The target is an HTH (helix-turn-helix) DNA-binding domain-containing protein, with the sequence: MTNNNADNFYIERAKWLDYVHARRDFTHAEFRVAYFIVSKINPTDDCMWYSVKRIAKETPASLATVEKTIAKLDACRLILIGKRKIGRQTLDTYAFRMPLDAEDQAFKAEKKKRKKTGGRKRRVSKSEIRRVSKNET

The starting binder is an antibody Fv, with a heavy chain (HC) and a light chain (LC): VH: EVQLVESGGGLVQPGGSLRLSCAASGFTLSSYSMSWVRQAPGKGLEWVANIWASSGDTYYLDSLKGRFTISRDNAKNSLYLQMNSLRAEDTAVYYCARPLYGGLRGFDPWGQGTLVTVSS VL: DIQMTQSPSSLSASVGDRVTITCRASQGIRYNLAWYQQKPGKAPKLLLYAASTLQSGVPSRFSGSGSGTDFTLTISSLQPEDFATYYCQQVFDIPYTFGQGTKVEIK

Modelled complex:
């Protein structure tokens, strides 16, 4: 097994961002929020623990948009949400999770199905035409 | 290369004290939260205590609060568990383990464990 | 504190069998669940986190599912090296409690 978890972290984060970017169920503002959250996670730190208010201020986005984004990420199992107790305070903590191969395949199949049925069309984004890396070693 | 090695276990009388050590190699211990987990002979795993990375905040299993103290020495890249007022039910193998992302991605790695026996 | 209850406490199975172990939380833990394998005299080994995400180097015959309070670990085709005790752990809220364990014995 590889002994360099830091290299895997940056590769995984890049793949995670490409996946979220390509999804149609996130708005531009929601993607900015998702980007900010994972940008504060690193392989040598525990997790990020910014409050919803802090995230809203930094992105900028409304509190509602931040909460909606976190809920969407949680529903898709793209983010892990835990709790950290500091004195009397309990803070939400966040880490990202890579989509499973089955989840990614289901996403790609749904996108192909919408294209065939003539559903609402939009311009093909760079993330939708990006090939999965064949360098697995 | 990422390794944890516990030491300091042994036989101790009820009411006694013992200090366990956990030496980390292959990573900077102070950059991660760290936990102690114990396992009584023939029994399951029981989480004991945690120390968080940058803040150094600690949290203990309620039944052990006041008797056990988790700490670290960043210069020695080592984690400690000070155990006081030991009881027979504290007999266990004690593991140090690293929570990944505050535990959200599980605990990895674990040390090999050190046995503490509390017996008269 | 969140209590984790595993079922069964032990089971016997043959090589090639499909094995399913369940874990129930006393309250919702989202999908903040890890699974561990422990062989006699050894430290636990992380198998899965986030209920279903395989840790690097873990064989694909291991899988997990569930969210909220009910979770399963499945070994699709039991191998001789899978004889061990398995533990679930909730990592939603401290203290990070473990299930009592499930011992898998080869028939």
């Amino acid at each position: 097994m590889t002994n360099n978890n830091a290299d895997n972290f940056y590769i995984e984060r890049a793949k995670w961002l490409d996946y979220v970017h390509a999804r149609r169920d996130f708005t531009h503002a929601e993607f900015r929020v998702a980007y900010f959250i994972v940008s504060k996670i690193n392989p040598t730190d525990d997790c990020m623990w910014y409050s919803v208010k802090r995230i809203a201020k930094e992105t900028p986005a409304s509190l509602a948009t931040v909460e909606k984004t976190i809920a969407k990420l949680d529903a898709c199992r793209l983010i892990l949400i835990g709790k950290r107790k500091i004195g009397r305070q309990t803070l939400d903590t966040y880490a990202f999770r890579m989509p499973l191969d089955a989840e990614d395949q289901a996403f790609k199949a749904e996108k192909k199905k919408r294209k065939k049925t003539g559903g609402r069309k939009r311009r093909v984004s760079k993330s939708e035409i990006r090939r999965v890396s064949k360098n697995e070693t | 290369e990422v390794q944890l090695v516990e030491s300091g276990g042994g036989l101790v009388q009820p009411g006694g004290s013992l200090r366990l050590s956990c030496a980390a190699s292959g990573f900077t211990l102070s950059s991660y939260s760290m936990s102690w987990v114990r396992q009584a002979p023939g029994k399951g795993l029981e989480w004991v205590a945690n120390i968080w990375a940058s803040s150094g905040d600690t949290y203990y299993l309620d039944s052990l609060k006041g008797r056990f103290t988790i700490s670290r020495d960043n210069a020695k890249n080592s984690l400690y568990l000070q155990m006081n007022s030991l009881r027979a039910e504290d007999t266990a193998v004690y593991y140090c383990a690293r929570p990944l992302y505050g535990g959200l991605r599980g605990f990895d790695p674990w040390g090999q464990g050190t046995l503490v026996t509390v017996s008269s | 504190d969140i209590q984790m209850t595993q079922s069964p406490s032990s089971l016997s199975a043959s090589v090639g069998d499909r094995v399913t172990i369940t874990c129930r939380a006393s309250q919702g833990i989202r999908y903040n669940l890890a699974w561990y394998q422990q062989k006699p005299g050894k430290a636990p080994k992380l198998l899965l986190y986030a209920a279903s995400t395989l840790q690097s180097g873990v064989p694909s015959r291991f899988s997990g599912s569930g969210s909220g309070t009910d979770f399963t670990l499945t070994i699709s085709s039991l191998q001789p090296e899978d004889f061990a005790t398995y533990y679930c752990q909730q990592v939603f809220d401290i203290p990070y409690t473990f299930g009592q364990g499930t011992k898998v014995e080869i028939k």

The site spans the target's strands at I79–I86 and T93–F96, a loop around T44–D46, and helical residues including F9 and D74. The HC covers the loop and reaches both strands, while the LC lies along the stretch from D74 to K85. Numbering is sequential along each chain; binder residues are marked HC or LC, and unmarked residues are the target's.

Nothing here was tested at the bench: all structures and effects on binding are computed. Each trial is compared with the reference, the best design up to that point.

## Trial 1: HC 32, LC 53 and 56

Swapping Y to D at HC position 32, T to Y at LC position 53 and S to W at LC position 56 is predicted to impair binding severely. The variant has no reliable pose. In the reference, HC Y32 rests on T44, LC T53 hydrogen-bonds to R97, and LC S56 makes no lasting contact. Tyrosine may be too long to replace the threonine, and the new aspartate may be repelled by the acidic loop.

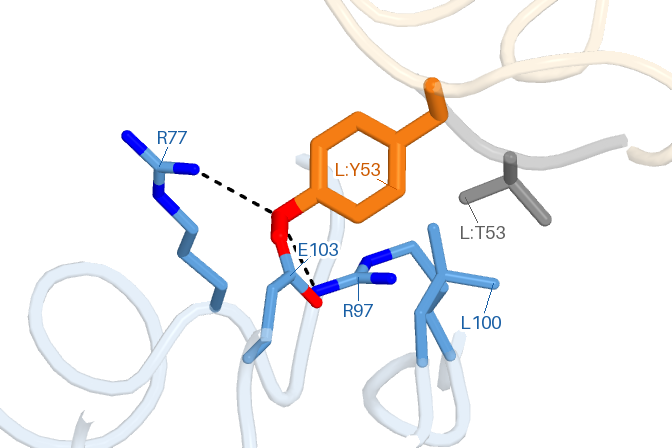
T to Y at LC position 53 near R77, R97 and L100, with the old side chain gray, the new one orange and target residues blue. Each close-up shows one of several predicted models, with close polar atoms joined by dashes; some don't hold up in repeat predictions, and the text doesn't count them.

## Trial 2: HC 33 and 53, LC 31

With S to R at HC position 33, A to R at HC position 53 and Y to G at LC position 31, predicted binding is sharply reduced. No dependable complex emerges. HC S33 hydrogen-bonds to D46 and HC A53 grazes it, so arginines suit the charge but may not fit. Glycine also removes the ring that lies against R77 and L80.

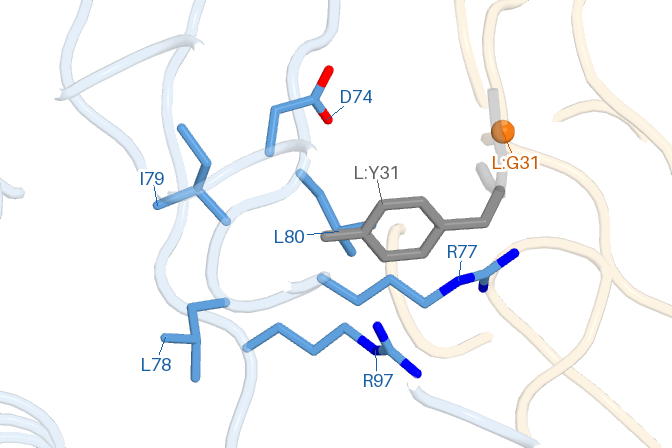
Y to G at LC position 31, with R77, I79 and L80.

## Trial 3: HC 102 and 105, LC 32 and 56

This variant carries G to K at HC position 102, R to W at HC position 105, N to V at LC position 32 and S to V at LC position 56. It underperforms badly in silico, and its placement is uncertain. Tryptophan cannot keep the salt bridge from HC R105 to E12, and valine lacks the amide with which LC N32 can bond to the I81 backbone. Lysine may also crowd the spot where HC G102 skims D46 and C47.

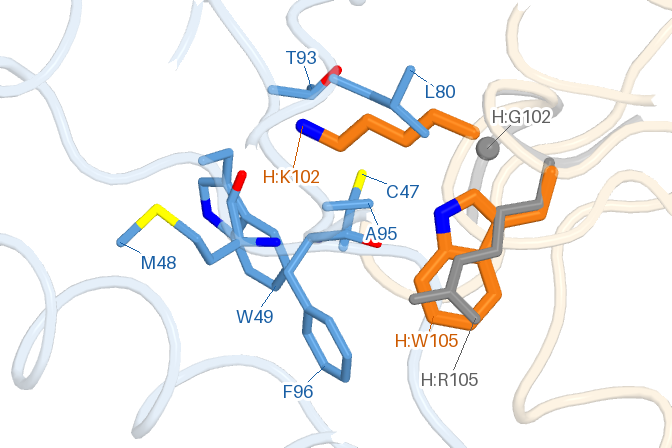
R to W at HC position 105 and G to K at HC position 102, laid onto the reference pose near C47, L80 and F96.

## Trial 4: HC 32, 33 and 104, LC 52

The combination of Y to H at HC position 32, S to V at HC position 33, L to Q at HC position 104 and S to D at LC position 52 leaves predicted binding essentially unchanged, and is not retained.

The pose shifts. LC D52 forms salt bridges with R77 and R97, and HC H32 lies against N5 instead of T44. HC Q104 stays on L80 and bonds to its backbone, but gives up the leucine's packing on Y94 and A95. HC V33 loses the hydrogen bond to D46, and LC Y31 loses its hold on I79 and L80. Gains and losses appear to cancel.

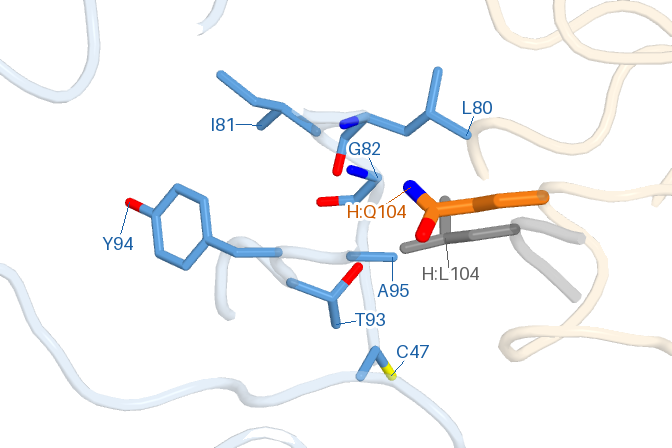
L to Q at HC position 104, with L80, Y94 and A95.

## Trial 5: HC 53 and 57, LC 52

Changing A to N at HC position 53, D to M at HC position 57 and S to F at LC position 52 is predicted to be highly damaging, leaving no trustworthy pose. The original residues only brush the target: HC A53 at D46, HC D57 at I86, and LC S52 at R77 and L100. Such faint contacts do not explain the result, though added bulk might.

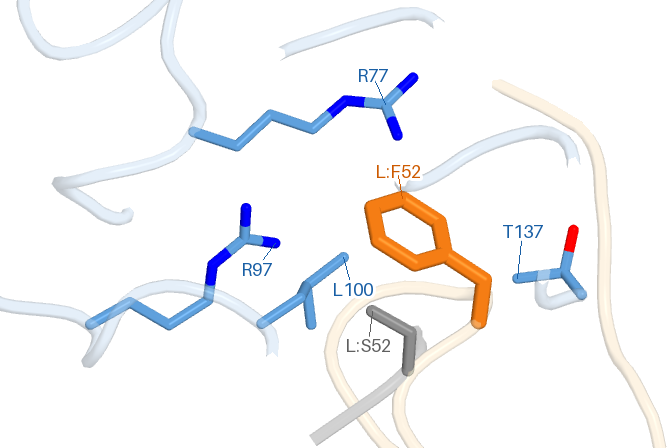
S to F at LC position 52, with R77, R97 and L100.

## Trial 6: HC 31 and 33, LC 93

Together, S to R at HC position 31, S to Y at HC position 33 and D to E at LC position 93 are predicted to impair binding. HC R31 still meets T44. HC Y33 trades the serine's bond to D46 for packing on D46 and R84 and a bond to R84. LC E93 keeps its charge but loses the salt bridge to K85. Despite new contacts from HC CDR2, HC L104 leaves Y94 and A95, suggesting a less snug central fit.

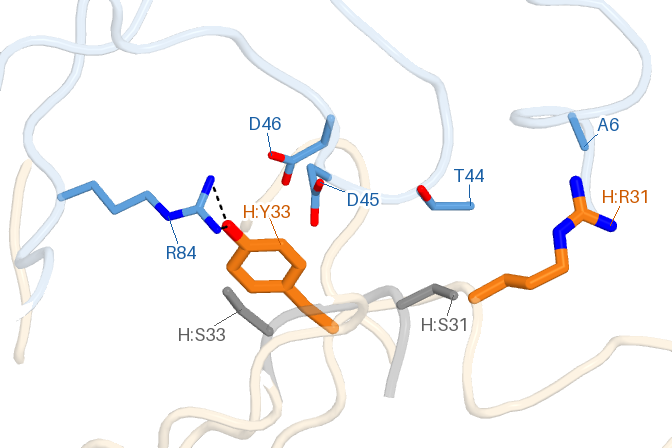
S to Y at HC position 33 and S to R at HC position 31, with T44, D46 and R84.

## Trial 7: HC 53, 102 and 105

Predicted binding is greatly reduced by A to I at HC position 53, G to E at HC position 102 and R to L at HC position 105. The Fv finds no convincing position. Leucine offers no polar group to E12 or the F96 backbone, and glutamate brings negative charge near D46. Since lysine at HC position 102 fared similarly, size may matter more than charge there, although neither swap is isolated.

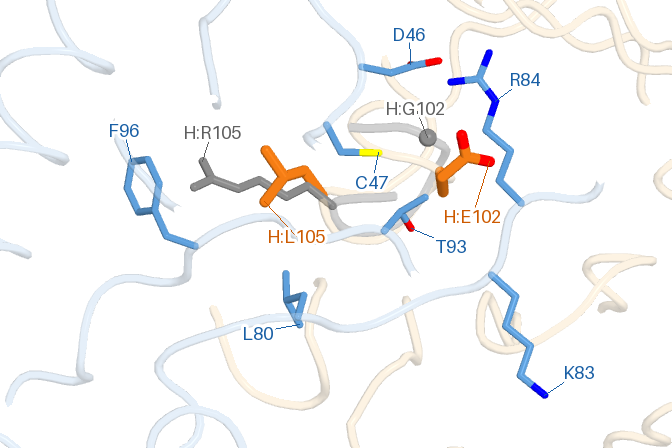
R to L at HC position 105 and G to E at HC position 102, laid onto the reference pose near D46, C47 and F96.

## Trial 8: HC 31 and 57, LC 30

A design with S to N at HC position 31, D to S at HC position 57 and R to Y at LC position 30 underperforms by a wide margin in silico. Its binding mode is unresolved. The HC swaps alter contacts with T44 and, marginally, I86. The likelier cost is LC R30, which packs against I81 and forms a salt bridge with D74 that tyrosine cannot make.

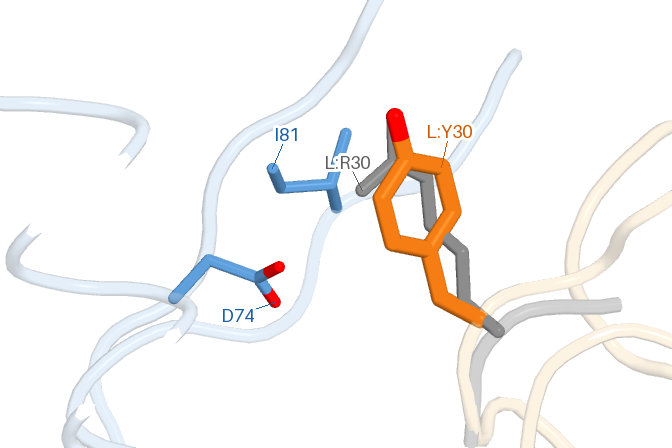
R to Y at LC position 30, with D74 and I81.

## Trial 9: LC 30, 31 and 92

Swapping R to K at LC position 30, Y to G at LC position 31 and F to I at LC position 92 is predicted to be very damaging, with no credible pose. Lysine preserves the charge facing D74, but has less reach. The other swaps remove rings that cover R77, L80 and K83, plausibly leaving too little surface against the strand.

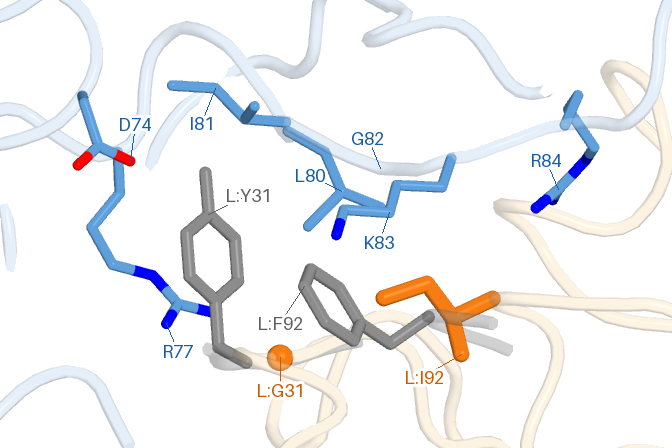
Y to G at LC position 31 and F to I at LC position 92, with R77, L80 and K83.

## Trial 10: HC 52, 104 and 105, LC 92

With W to E at HC position 52, L to R at HC position 104, R to G at HC position 105 and F to W at LC position 92, predicted binding is drastically reduced. The complex cannot be placed reliably. The HC loses a ring against R84, a leucine against L80, Y94 and A95, and the arginine linking E12 and F96. Any effect of the larger LC ring beside K83 is obscured.

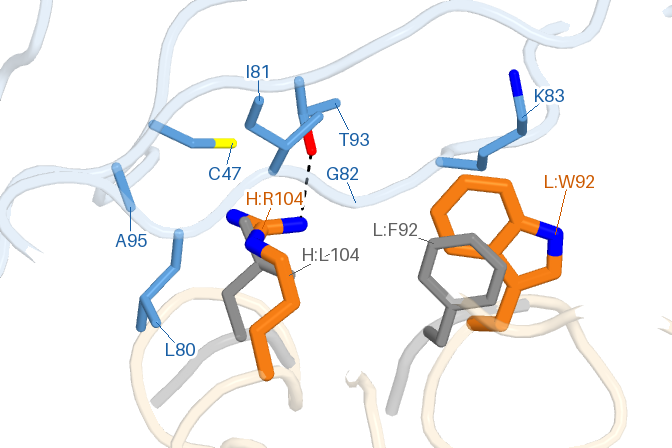
L to R at HC position 104 and F to W at LC position 92, with L80, K83 and A95.

## Trial 11: HC 98, LC 30 and 31

Introducing R to Y at HC position 98, R to Y at LC position 30 and Y to N at LC position 31 is predicted to impair binding heavily, and no settled pose results. HC R98 has no persistent target contact, though it may support its own loop. The LC swaps remove the D74 salt bridge and the ring on R77 and L80, again suggesting that this pair anchors the LC.

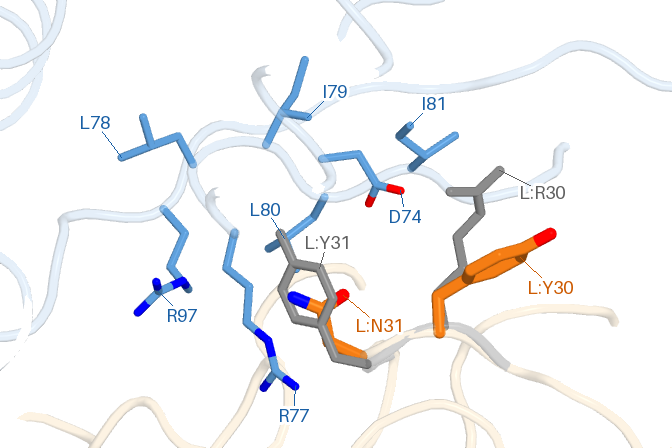
Y to N at LC position 31 and R to Y at LC position 30, laid onto the reference pose near D74, R77 and L80.

## Trial 12: HC 52 and 59, LC 92

The variant with W to F at HC position 52, Y to D at HC position 59 and F to W at LC position 92 outperforms the reference in silico and replaces it.

HC F52 keeps a ring on R84, while HC D59 gives up the tyrosine's contact with K85. LC W92 loses a backbone hydrogen bond to K83 but covers both K83 and G82, where the missing side chain may leave room for an indole. HC L104 gains I81 and G82 while leaving Y94, and HC Y101 leaves F9. Closer packing along the strand may account for the gain. LC W92 also appears in trial 10, which points to its companions as the problem there.

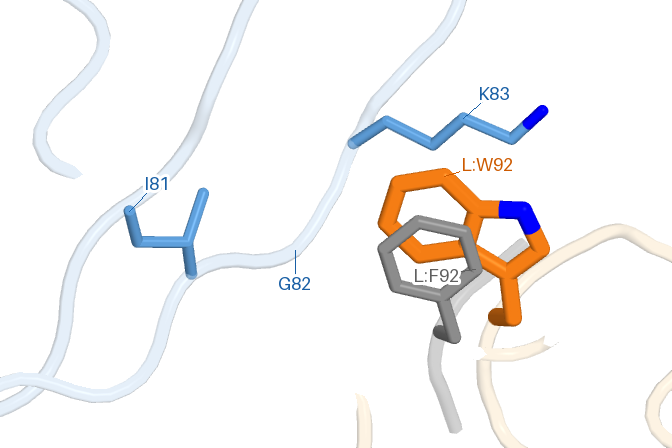
F to W at LC position 92, with I81, G82 and K83.

## Trial 13: HC 28, 32, 101 and 105

In the HC, T to I at position 28, Y to L at position 32, Y to F at position 101 and R to H at position 105 are jointly predicted to be advantageous. All are carried into the reference.

HC I28 makes no stable contact, and HC L32, like the tyrosine, only skirts N5 and T44. HC F101 exchanges I41 for F9 and F96 while keeping A95, so these nonpolar surroundings may prefer a ring without a hydroxyl. HC H105 loses the E12 salt bridge but keeps the bond to the F96 backbone. That bond may be what the earlier tryptophan, leucine and glycine failed to supply. LC D93 also loses its salt bridge to K85.

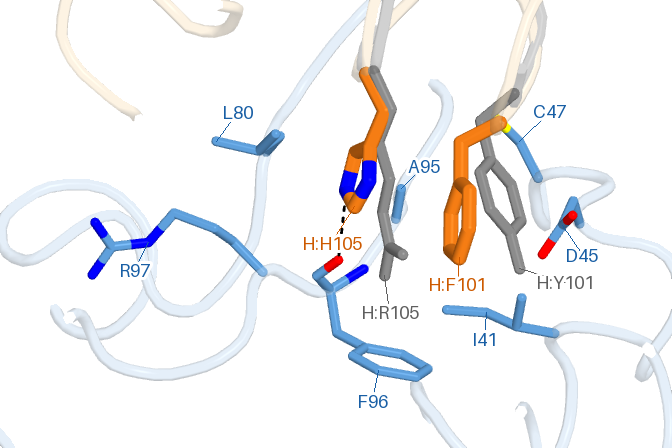
Y to F at HC position 101 and R to H at HC position 105, with I41, A95 and F96.

## Trial 14: HC 55 and 100, LC 93

With S to I at HC position 55, L to S at HC position 100 and D to S at LC position 93, predicted binding is improved, and this variant becomes the reference.

HC I55 trades a hydrogen bond to R84 for hydrophobic packing on W49 and I86. HC S100 just reaches D46, and LC S93 gives up the salt bridge that the aspartate had by now formed with K83. HC S31, HC L32 and HC F52 gain contacts with T44, D46 and C47, respectively. Burying more surface around this loop seems to outweigh the lost polar bonds, though no single swap can be credited.

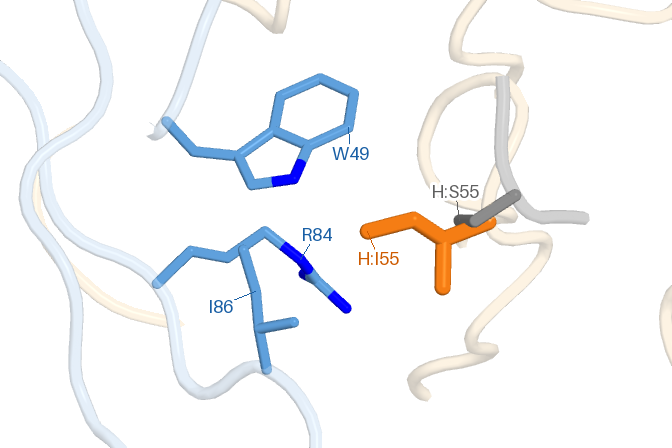
S to I at HC position 55, with W49, R84 and I86.

## What the predictions favor

The best design combines the swaps of trials 12, 13 and 14, and far outperforms the start in silico: VH: EVQLVESGGGLVQPGGSLRLSCAASGFILSSLSMSWVRQAPGKGLEWVANIFASIGDTDYLDSLKGRFTISRDNAKNSLYLQMNSLRAEDTAVYYCARPSFGGLHGFDPWGQGTLVTVSS VL: DIQMTQSPSSLSASVGDRVTITCRASQGIRYNLAWYQQKPGKAPKLLLYAASTLQSGVPSRFSGSGSGTDFTLTISSLQPEDFATYYCQQVWSIPYTFGQGTKVEIK

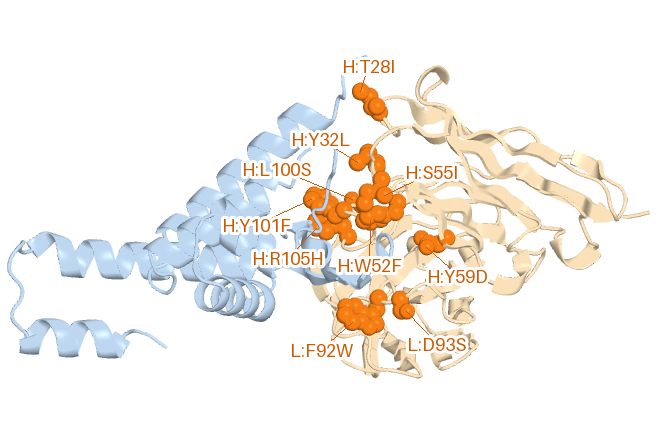
The whole final complex, with the target pale blue, the binder pale orange and side chains that differ from the start as orange spheres.

The predictions favor a hydrophobic center, with phenylalanine at HC position 101 against F9, I41, A95 and F96, and leucine at HC position 104 against L80, I81, Y94 and A95. Beside it, HC F52 and HC I55 cover W49 and I86, and LC W92 covers G82 and K83.

Polar groups are favored where they meet the target's backbone or acidic residues. HC H105 bonds to the F96 backbone, LC Y31 and LC N32 to that of I81, and HC S54 and the backbones of HC F101 and HC G102 to the D45–D46 loop. LC R30 pairs with D74, and in the final model HC D59 pairs with R84. Salt bridges to E12, K83 and K85 appear dispensable.

Because the swaps come in groups, the cautions are inferences. The predictions argue against enlarging HC A53 or HC G102, replacing LC R30, removing the ring of LC Y31, or leaving HC position 105 unable to bond to the F96 backbone.